# Fitting a minibinder to a bacterial DUF4398 protein

An arginine projects from a helical face of the target, a bacterial DUF4398 domain-containing protein, and in the starting design it held two binder glutamates at once. That binder was a 63-residue miniprotein that met the target with two helices.

Target sequence: MILIILLFLLFGREKPPTQELANAEKAVAEAKEKEADVYAQDLFSKAEDSLKRAKNLNQEKKYKEAKKAAEETVTLAREAMTQGESNKAKMKAEIEQMIPEVRKKIDELKTLLGKSSRQMGPQERKELQTLIQKWEDELNGIEGMVKDGKIRQAYDQLVSLKKEVDTRYERSVPSPEERKGIK

Starting binder: SLSPEEIKKIIMEILFIIVEINNKILEEIDKRGLKGKDAEKVKKRAIFENDIANKLLKILREQ

Predicted structure:
């Protein structure tokens, strides 16, 4: 009897953490607006899970635990935004390093094509010309995505483009030892 | 007398502040269009420090 009454008084005196839940929802929404779901996906998912847990605890009238989970949600969402900004900047720097490398290989293939036109059959030469034009168009599109802030999309496309260019380059451009004409 | 949990929170806040500061440095370099070897050196250091800080934050969160 007395223990049951004491537990009721403890639960009956706690207030729903309405402000903390609102702050947590706002923080998760802001993190998503800042693209943390793209650039800090794991941490953003943890923030979303924590928000769901806070809401469930509130429905169960576990208000102290709901408040704690809501405050943890704000922390996770803030960290996801900050980590996302960090990851995006790192990815942009990687793109900026890769673009000149890919462009150089494309330009070397263009030069090789011009000098070696009689060494390739007409169909092979036409196919390489078509590939080079495709790659230049793709690279220009990637640079446009970077200017538009679409860094993840630009990165994924650049990695794919680099793989295609590297594969064709390695077949067509001899290594430094092969260029010496070791005989 | 700080508890282990309180010490962990302090360390995580310091690491988070480091990432925030480095993000602002990177933002300013980009916003101002700073180029050259000095700007690249600062940029690489900020990215490196952020990489370490974010890994440490992940470790501490998972304890």
């Amino acid at each position: 009897m007395i223990l049951i009454i004491l537990l009721f008084l403890l639960f009956g005196r706690e207030k729903p953490p309405t402000q903390e839940l609102a702050n947590a929802e706002k923080a998760v929404a802001e993190a998503k607006e800042k693209e943390a779901d793209v650039y800090a996906q794991d941490l953003f998912s943890k923030a979303e899970d924590s928000l769901k847990r806070a809401k469930n605890l509130n429905q169960e009238k576990k208000y102290k635990e709901a408040k704690k989970a809501a405050e943890e949600t704000v922390t996770l969402a803030r960290e996801a935004m900050t980590q996302g900004e960090s990851n995006k900047a790192k990815m942009k720097a990687e793109i900026e390093q890769m673009i000149p490398e890919v462009r150089k290989k494309i330009d070397e293939l263009k030069t090789l094509l011009g000098k070696s036109s009689r060494q390739m059959g007409p169909q092979e030469r036409k196919e390489l010309q078509t590939l080079i034009q495709k790659w230049e168009d793709e690279l220009n599109g990637i640079e446009g995505m970077v200017k538009d802030g679409k860094i993840r999309q630009a990165y994924d496309q650049l990695v794919s483009l680099k793989k295609e260019v590297d594969t064709r380059y390695e077949r067509s451009v001899p290594s430094p030892e092969e260029r010496k004409g070791i005989k | 007398s700080l508890s282990p949990e309180e010490i962990k929170k302090i360390i995580m806040e310091i690491l988070f502040i480091i990432v925030e500061i480095n993000n602002k440095i990177l933002e300013e370099i980009d916003k101002r269009g700073l180029k050259g070897k000095d700007a690249e050196k600062v940029k690489k250091r900020a990215i490196f420090e952020n990489d370490i800080a974010n890994k440490l934050l992940k470790i501490l969160r998972e304890q």

The arginine was the target's Arg78, and from there the site ran past Thr82 and Ser86 to Lys90 and Glu96. All structures and shifts in binding described here were computed, not measured. Each design made its changes to the running best binder, initially the starting sequence.

Design 1. Glutamate 20 was changed to methionine and isoleucine 21 to alanine. Glu20 had formed a salt bridge with the target's Arg78, while Ile21 had no lasting target contact. In predicted binding, the pair was an improvement and became the running best. Met20 only grazed the target's Thr82, and the binder's Glu13 also lost its bridge to Arg78, so the contacts did not explain the gain.

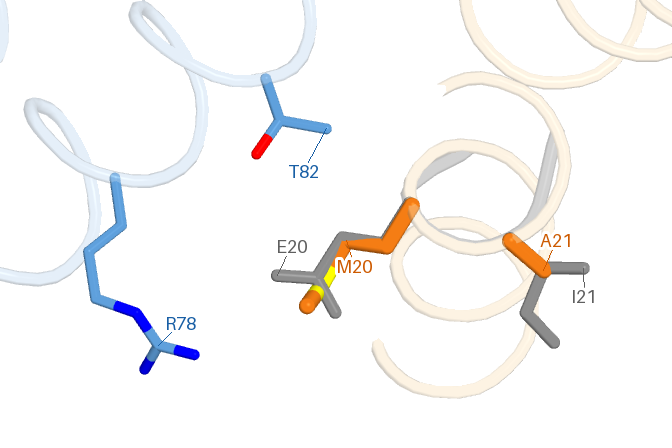
Glutamate 20 to methionine and isoleucine 21 to alanine, with old side chains in gray, new ones in orange and the target's Arg78 and Thr82 in blue. Throughout, dashed lines are the polar contacts of just the one model drawn; the description keeps to bonds found in a majority of the models.

Design 2. Lysine 44 went to glutamate and asparagine 54 to threonine. Lys44 had brushed the target's Gln97, and Asn54 had hydrogen-bonded to its Ser86. The binder was predicted to be looser, and the running best stood. Glu44 still brushed Gln97, but Thr54 lost the hydrogen bond and only skimmed the target's Gln83, perhaps for lack of reach.

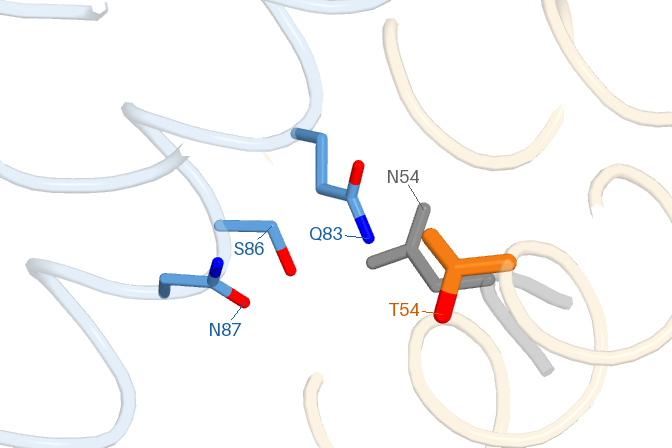
Asparagine 54 to threonine, with the target's Gln83, Ser86 and Asn87.

Design 3. Phenylalanine 16 and methionine 20 were both changed to arginine. Phe16 had rested against the target's Arg78, Glu79 and Thr82, and Met20 had grazed Thr82. Computed against the running best, the outcome was strongly negative for binding. Arg16 leaned on Glu79 and formed a salt bridge with it but lost the other packing, while Arg20 merely grazed Thr82. Two new positive charges near Arg78 may also have been unwelcome.

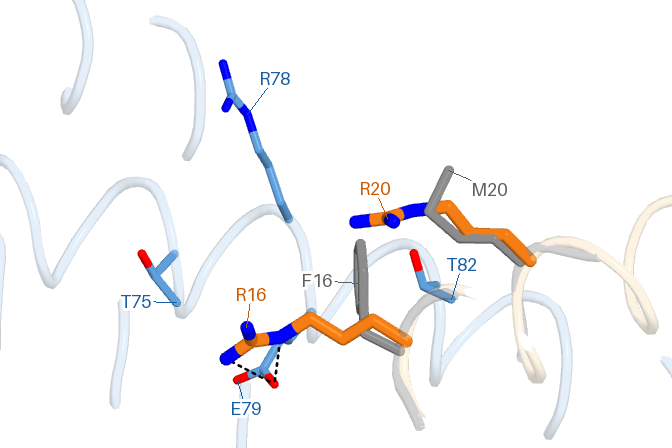
Phenylalanine 16 and methionine 20 to arginine, with the target's Thr75, Arg78, Glu79 and Thr82.

Design 4. Leucine 26 was changed to phenylalanine and arginine 61 to isoleucine. Leu26 had lightly touched the target's Ala89, while Arg61 had lain against its Leu43 and paired with its Glu79. For modelled binding, this was a large step backward. The binder could no longer be placed reliably, possibly because a salt bridge was gone or because the new ring crowded Ala89.

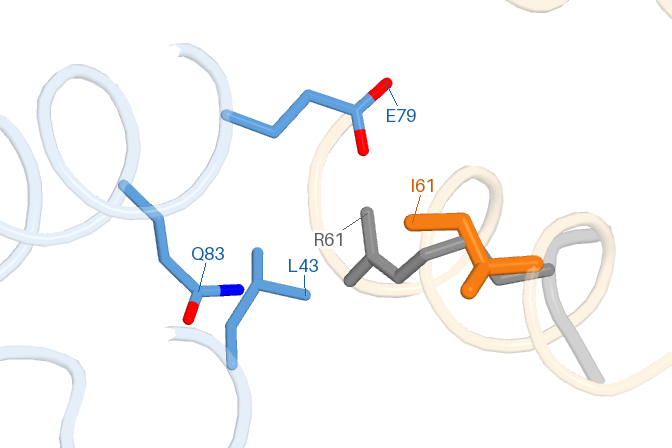
Arginine 61 to isoleucine, with the target's Leu43, Glu79 and Gln83.

Design 5. Lysine 43 went to histidine and isoleucine 47 to tryptophan. Lys43 had formed a salt bridge with the target's Glu96, and Ile47 had sat against its Lys90. The binder was expected to be far looser than the running best, and its position was too uncertain to read contacts from. Tryptophan may have been too bulky here, though the histidine's share was unknown.

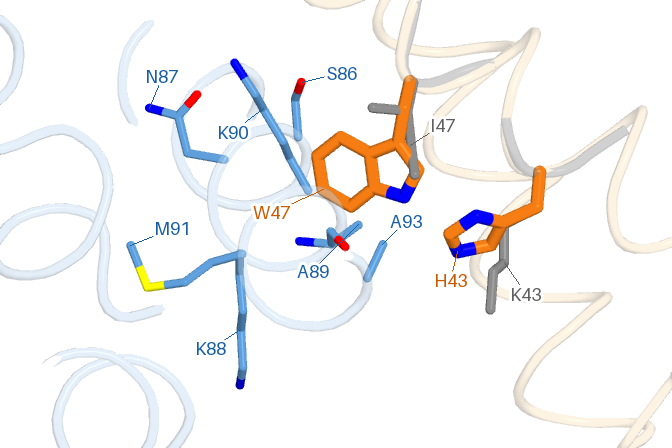
Isoleucine 47 to tryptophan and lysine 43 to histidine, laid onto the earlier design's pose, with target residues including Ser86, Ala89, Lys90 and Ala93.

Design 6. Isoleucine 47 was changed to leucine and asparagine 54 to phenylalanine. Ile47 had rested on the target's Lys90, and Asn54 had hydrogen-bonded to its Ser86. The computed outcome was positive for binding, and both changes were carried forward. Leu47 stayed on Lys90, while Phe54 spread across the target's Thr82, Gln83 and Ser86. Polar side chains have carbon surfaces too, and covering them plausibly outweighed the lost hydrogen bond. Elsewhere in the binder, Glu13 regained its salt bridge, while Phe16 and Asn23 shed some contacts.

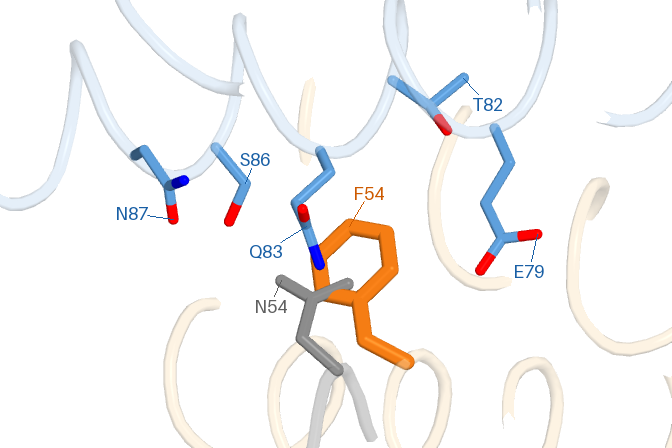
Asparagine 54 to phenylalanine, with target residues including Thr82, Gln83 and Ser86.

Design 7. Alanine 21 went back to isoleucine and phenylalanine 54 to asparagine. Ala21 had no regular partner on the target, whereas Phe54 had covered its Thr82, Gln83 and Ser86. In terms of predicted binding, this was a long step back from the running best. Asn54 recovered its bond to Ser86, Ile21 stayed clear of the target, and several other contacts shifted. The loss suggested that the ring mattered, although position 21 could have contributed indirectly.

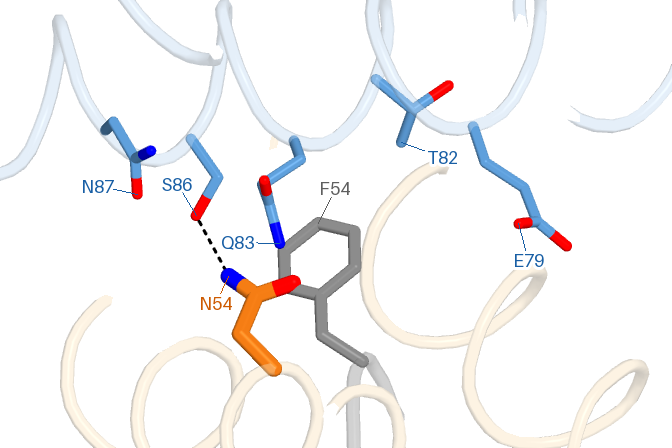
Phenylalanine 54 to asparagine, with target residues including Thr82, Gln83 and Ser86.

Design 8. Phenylalanine 16 was changed to tyrosine and arginine 45 to isoleucine. Phe16 had nestled against the target's Thr75, Arg78 and Glu79, while Arg45 made no consistent contact. The prediction was a much looser binder. Tyr16 lay on the target's Arg78 and Thr82, giving up Thr75 and Glu79, and Ile45 found no partner. The added hydroxyl may have pushed the ring out of its seat.

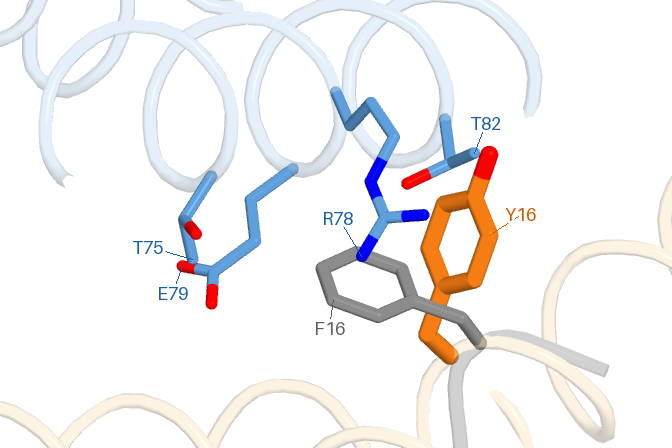
Phenylalanine 16 to tyrosine, with the target's Thr75, Arg78, Glu79 and Thr82.

Design 9. Methionine 20 went back to glutamate, and glutamate 49 went to serine. Met20 had skimmed the target's Arg78 and Thr82, and Glu49 had no lasting contact. Computed against the running best, the pair was positive for binding and was kept. Glu20 formed a salt bridge with Arg78 and settled against Thr82, while Ser49 stayed off the target. The restored charge pair was a plausible reason, but design 1 had improved while removing it, so its value may depend on the surrounding residues.

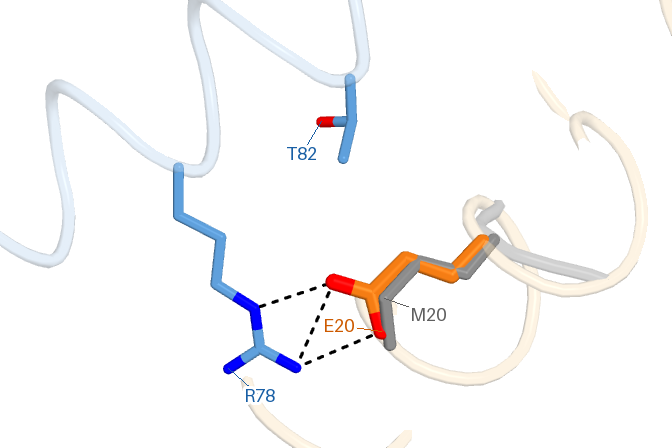
Methionine 20 to glutamate, with the target's Arg78 and Thr82.

Design 10. Glutamate 20 was changed to aspartate and arginine 61 to leucine. Glu20 had engaged the target's Arg78 and Thr82, and Arg61 had bridged to its Glu79. In modelled binding, this was a major setback, and no dependable arrangement of the complex emerged. Aspartate is a carbon shorter than glutamate and leucine has no charge, so both salt bridges may have suffered.

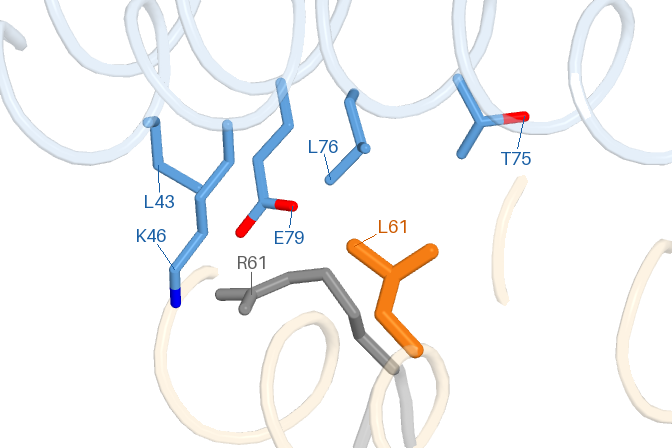
Arginine 61 to leucine, with target residues including Leu43, Lys46 and Glu79.

Design 11. Asparagine 23 went to glutamate and leucine 47 to tyrosine. Asn23 had hydrogen-bonded to the target's Glu85 and the backbone of its Thr82, and Leu47 had leaned on its Lys90. The binder was predicted to be far looser, with no clear placement on the target. Charged glutamate cannot donate hydrogen bonds as asparagine does and might have repelled Glu85, while tyrosine may have been too large.

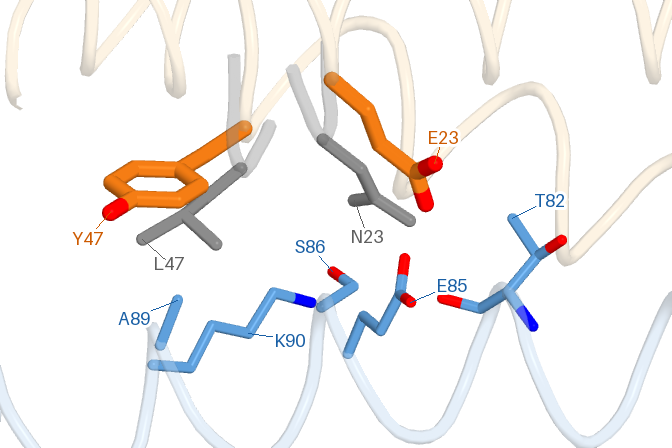
Asparagine 23 to glutamate and leucine 47 to tyrosine, with target residues including Thr82, Glu85 and Lys90.

Design 12. Glutamate 13 was changed to histidine and asparagine 23 to aspartate. Glu13 had paired with the target's Arg78, and Asn23 had bonded to its Thr82 backbone and Glu85. The computed effect on binding was sharply negative, and the new contacts could not be assigned. Aspartate keeps asparagine's shape but trades its hydrogen-bond donor for a negative charge, probably a poor match for Glu85. Losing the acid at 13 may have added to the cost.

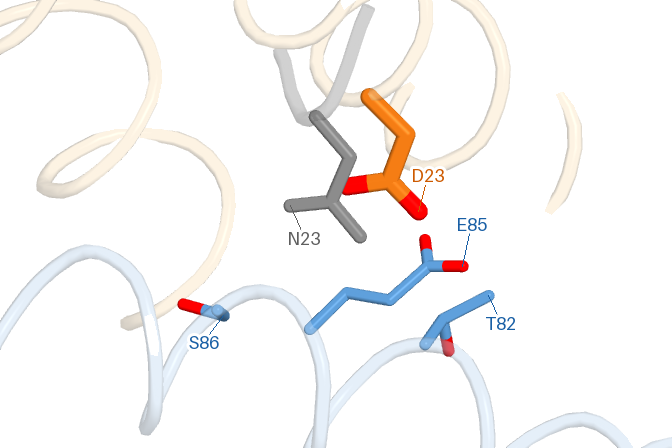
Asparagine 23 to aspartate, with the target's Thr82, Glu85 and Ser86.

Design 13. Phenylalanine 16 went to tyrosine and leucine 57 to lysine. Phe16 had sat on the target's Thr75, Arg78 and Glu79, and Leu57 had just reached Glu79. For predicted binding, this was a step backward. Tyr16 rested only on the target's Thr82, Lys57 brushed Glu79 and Thr82, and the binder's Glu13 and Glu20 both lost their bridges to Arg78. As in design 8, the ring's contacts moved toward Thr82, hinting that the hydroxyl did not fit.

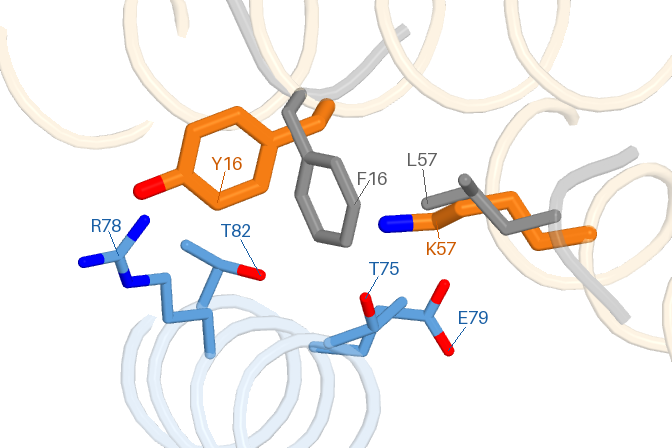
Phenylalanine 16 to tyrosine and leucine 57 to lysine, with the target's Thr75, Arg78, Glu79 and Thr82.

Design 14. Glutamate 13 was changed to serine and phenylalanine 54 to tyrosine. Glu13 had bridged to the target's Arg78, and Phe54 had lain across its Thr82, Gln83 and Ser86. The binder was expected to be much looser, and no trustworthy pose was found. A missing salt bridge, an awkwardly buried hydroxyl, or both could have been responsible.

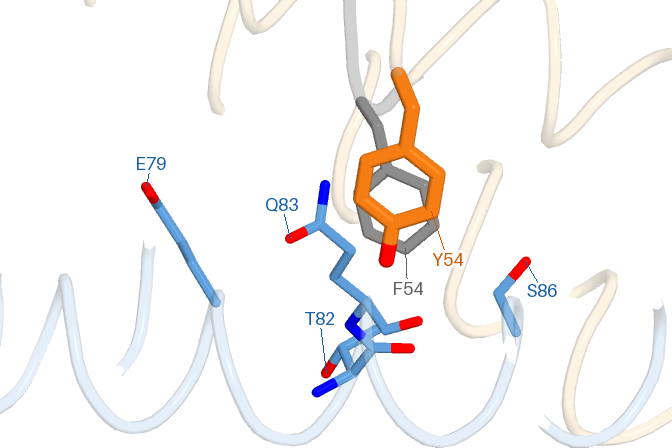
Phenylalanine 54 to tyrosine, with the target's Glu79, Thr82, Gln83 and Ser86.

Design 15. Leucine 47 went back to isoleucine and serine 49 to glutamate. Leu47 had rested on the target's Lys90, while Ser49 had no regular partner. Computed against the running best, the outcome was flat for binding, and neither change was kept. Ile47 made the same contact, Glu49 stayed off the target, and the binder's Asp51 gained a salt bridge to Lys90. This hinted, without proving it, that Phe54 and Glu20 had driven the gains in designs 6 and 9.

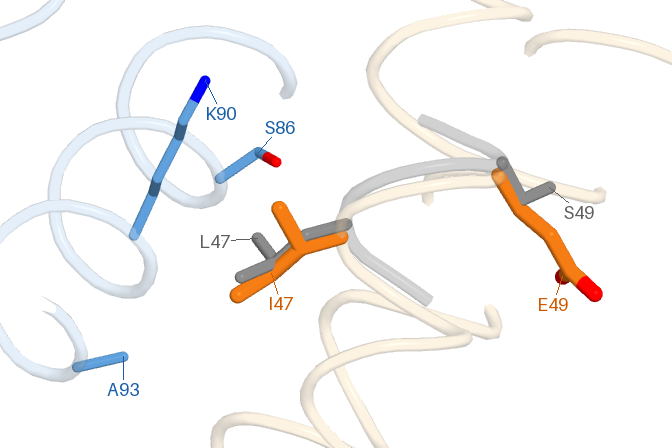
Leucine 47 to isoleucine and serine 49 to glutamate, with the target's Ser86, Lys90 and Ala93.

Design 16. Glutamate 20 and arginine 61 were both changed to tyrosine. They had formed salt bridges with the target's Arg78 and Glu79 respectively, and Glu20 had also touched its Thr82. In predicted binding, the design fell far behind the running best, and its placement was uncertain. Bulky neutral rings were probably poor substitutes for charges that matched these adjacent target residues.

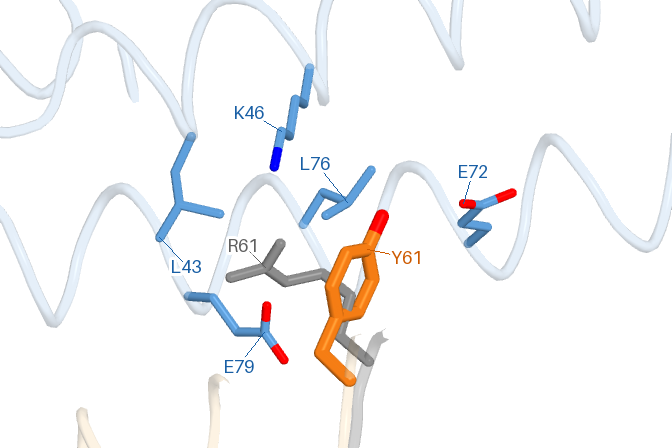
Arginine 61 to tyrosine, with target residues including Leu43, Lys46 and Glu79.

Design 17. Glutamate 40 went to tyrosine and lysine 43 to asparagine. Glu40 had sat near the like-charged Glu96 of the target, with which Lys43 had formed a salt bridge. The binder was predicted to be on par with the running best, which stayed in place. Tyr40 made no lasting contact, Asn43 grazed the target's Ala93, and the binder's Asp30 was no longer close to Glu96. Reduced repulsion may have offset the lost bridge.

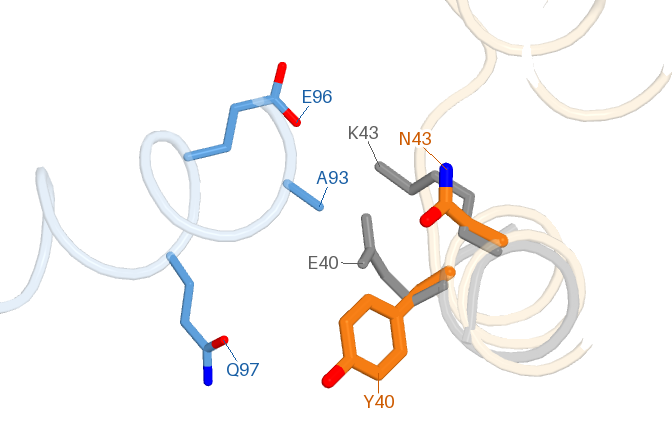
Lysine 43 to asparagine and glutamate 40 to tyrosine, with the target's Ala93, Glu96 and Gln97.

The best binder overall was design 9, predicted to bind far better than the start and with a confidently modelled interface. It carried isoleucine 21 to alanine, isoleucine 47 to leucine, glutamate 49 to serine and asparagine 54 to phenylalanine, with position 20 back at its original glutamate.

Final binder: SLSPEEIKKIIMEILFIIVEANNKILEEIDKRGLKGKDAEKVKKRALFSNDIAFKLLKILREQ

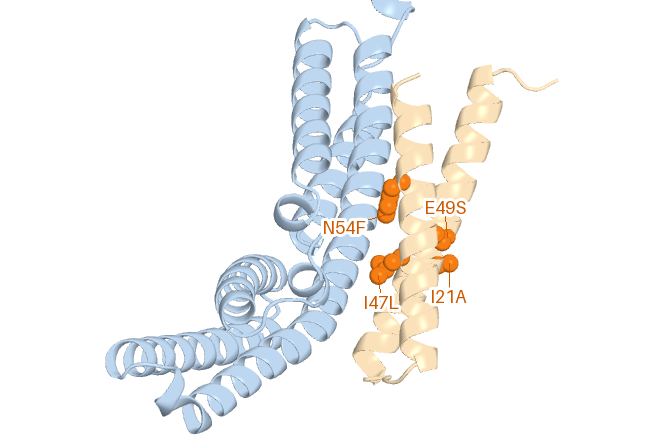
The whole final complex, with the target in pale blue, the binder in pale orange and side chains that differ from the start as orange spheres.

Because the changes came in pairs, lessons about single positions remain inferences. The predictions favor a binder with two plain aromatic rings: Phe16 against the target's Thr75, Arg78 and Glu79, and Phe54 across its Thr82, Gln83 and Ser86. They also favor a neutral amide at binder position 23, bonding to the target's Thr82 backbone and Glu85, and complementary charges, with the binder's Glu13 and Glu20 facing Arg78 and its Arg61 facing Glu79. Leucine or isoleucine appears to suit position 47, beside the target's Lys90, while positions 40, 43 and 49 look more forgiving.

The predictions argue against tyrosine or arginine at 16, a small polar residue or tyrosine at 54, an acid at 23, a large aromatic at 47, and an uncharged replacement for Arg61.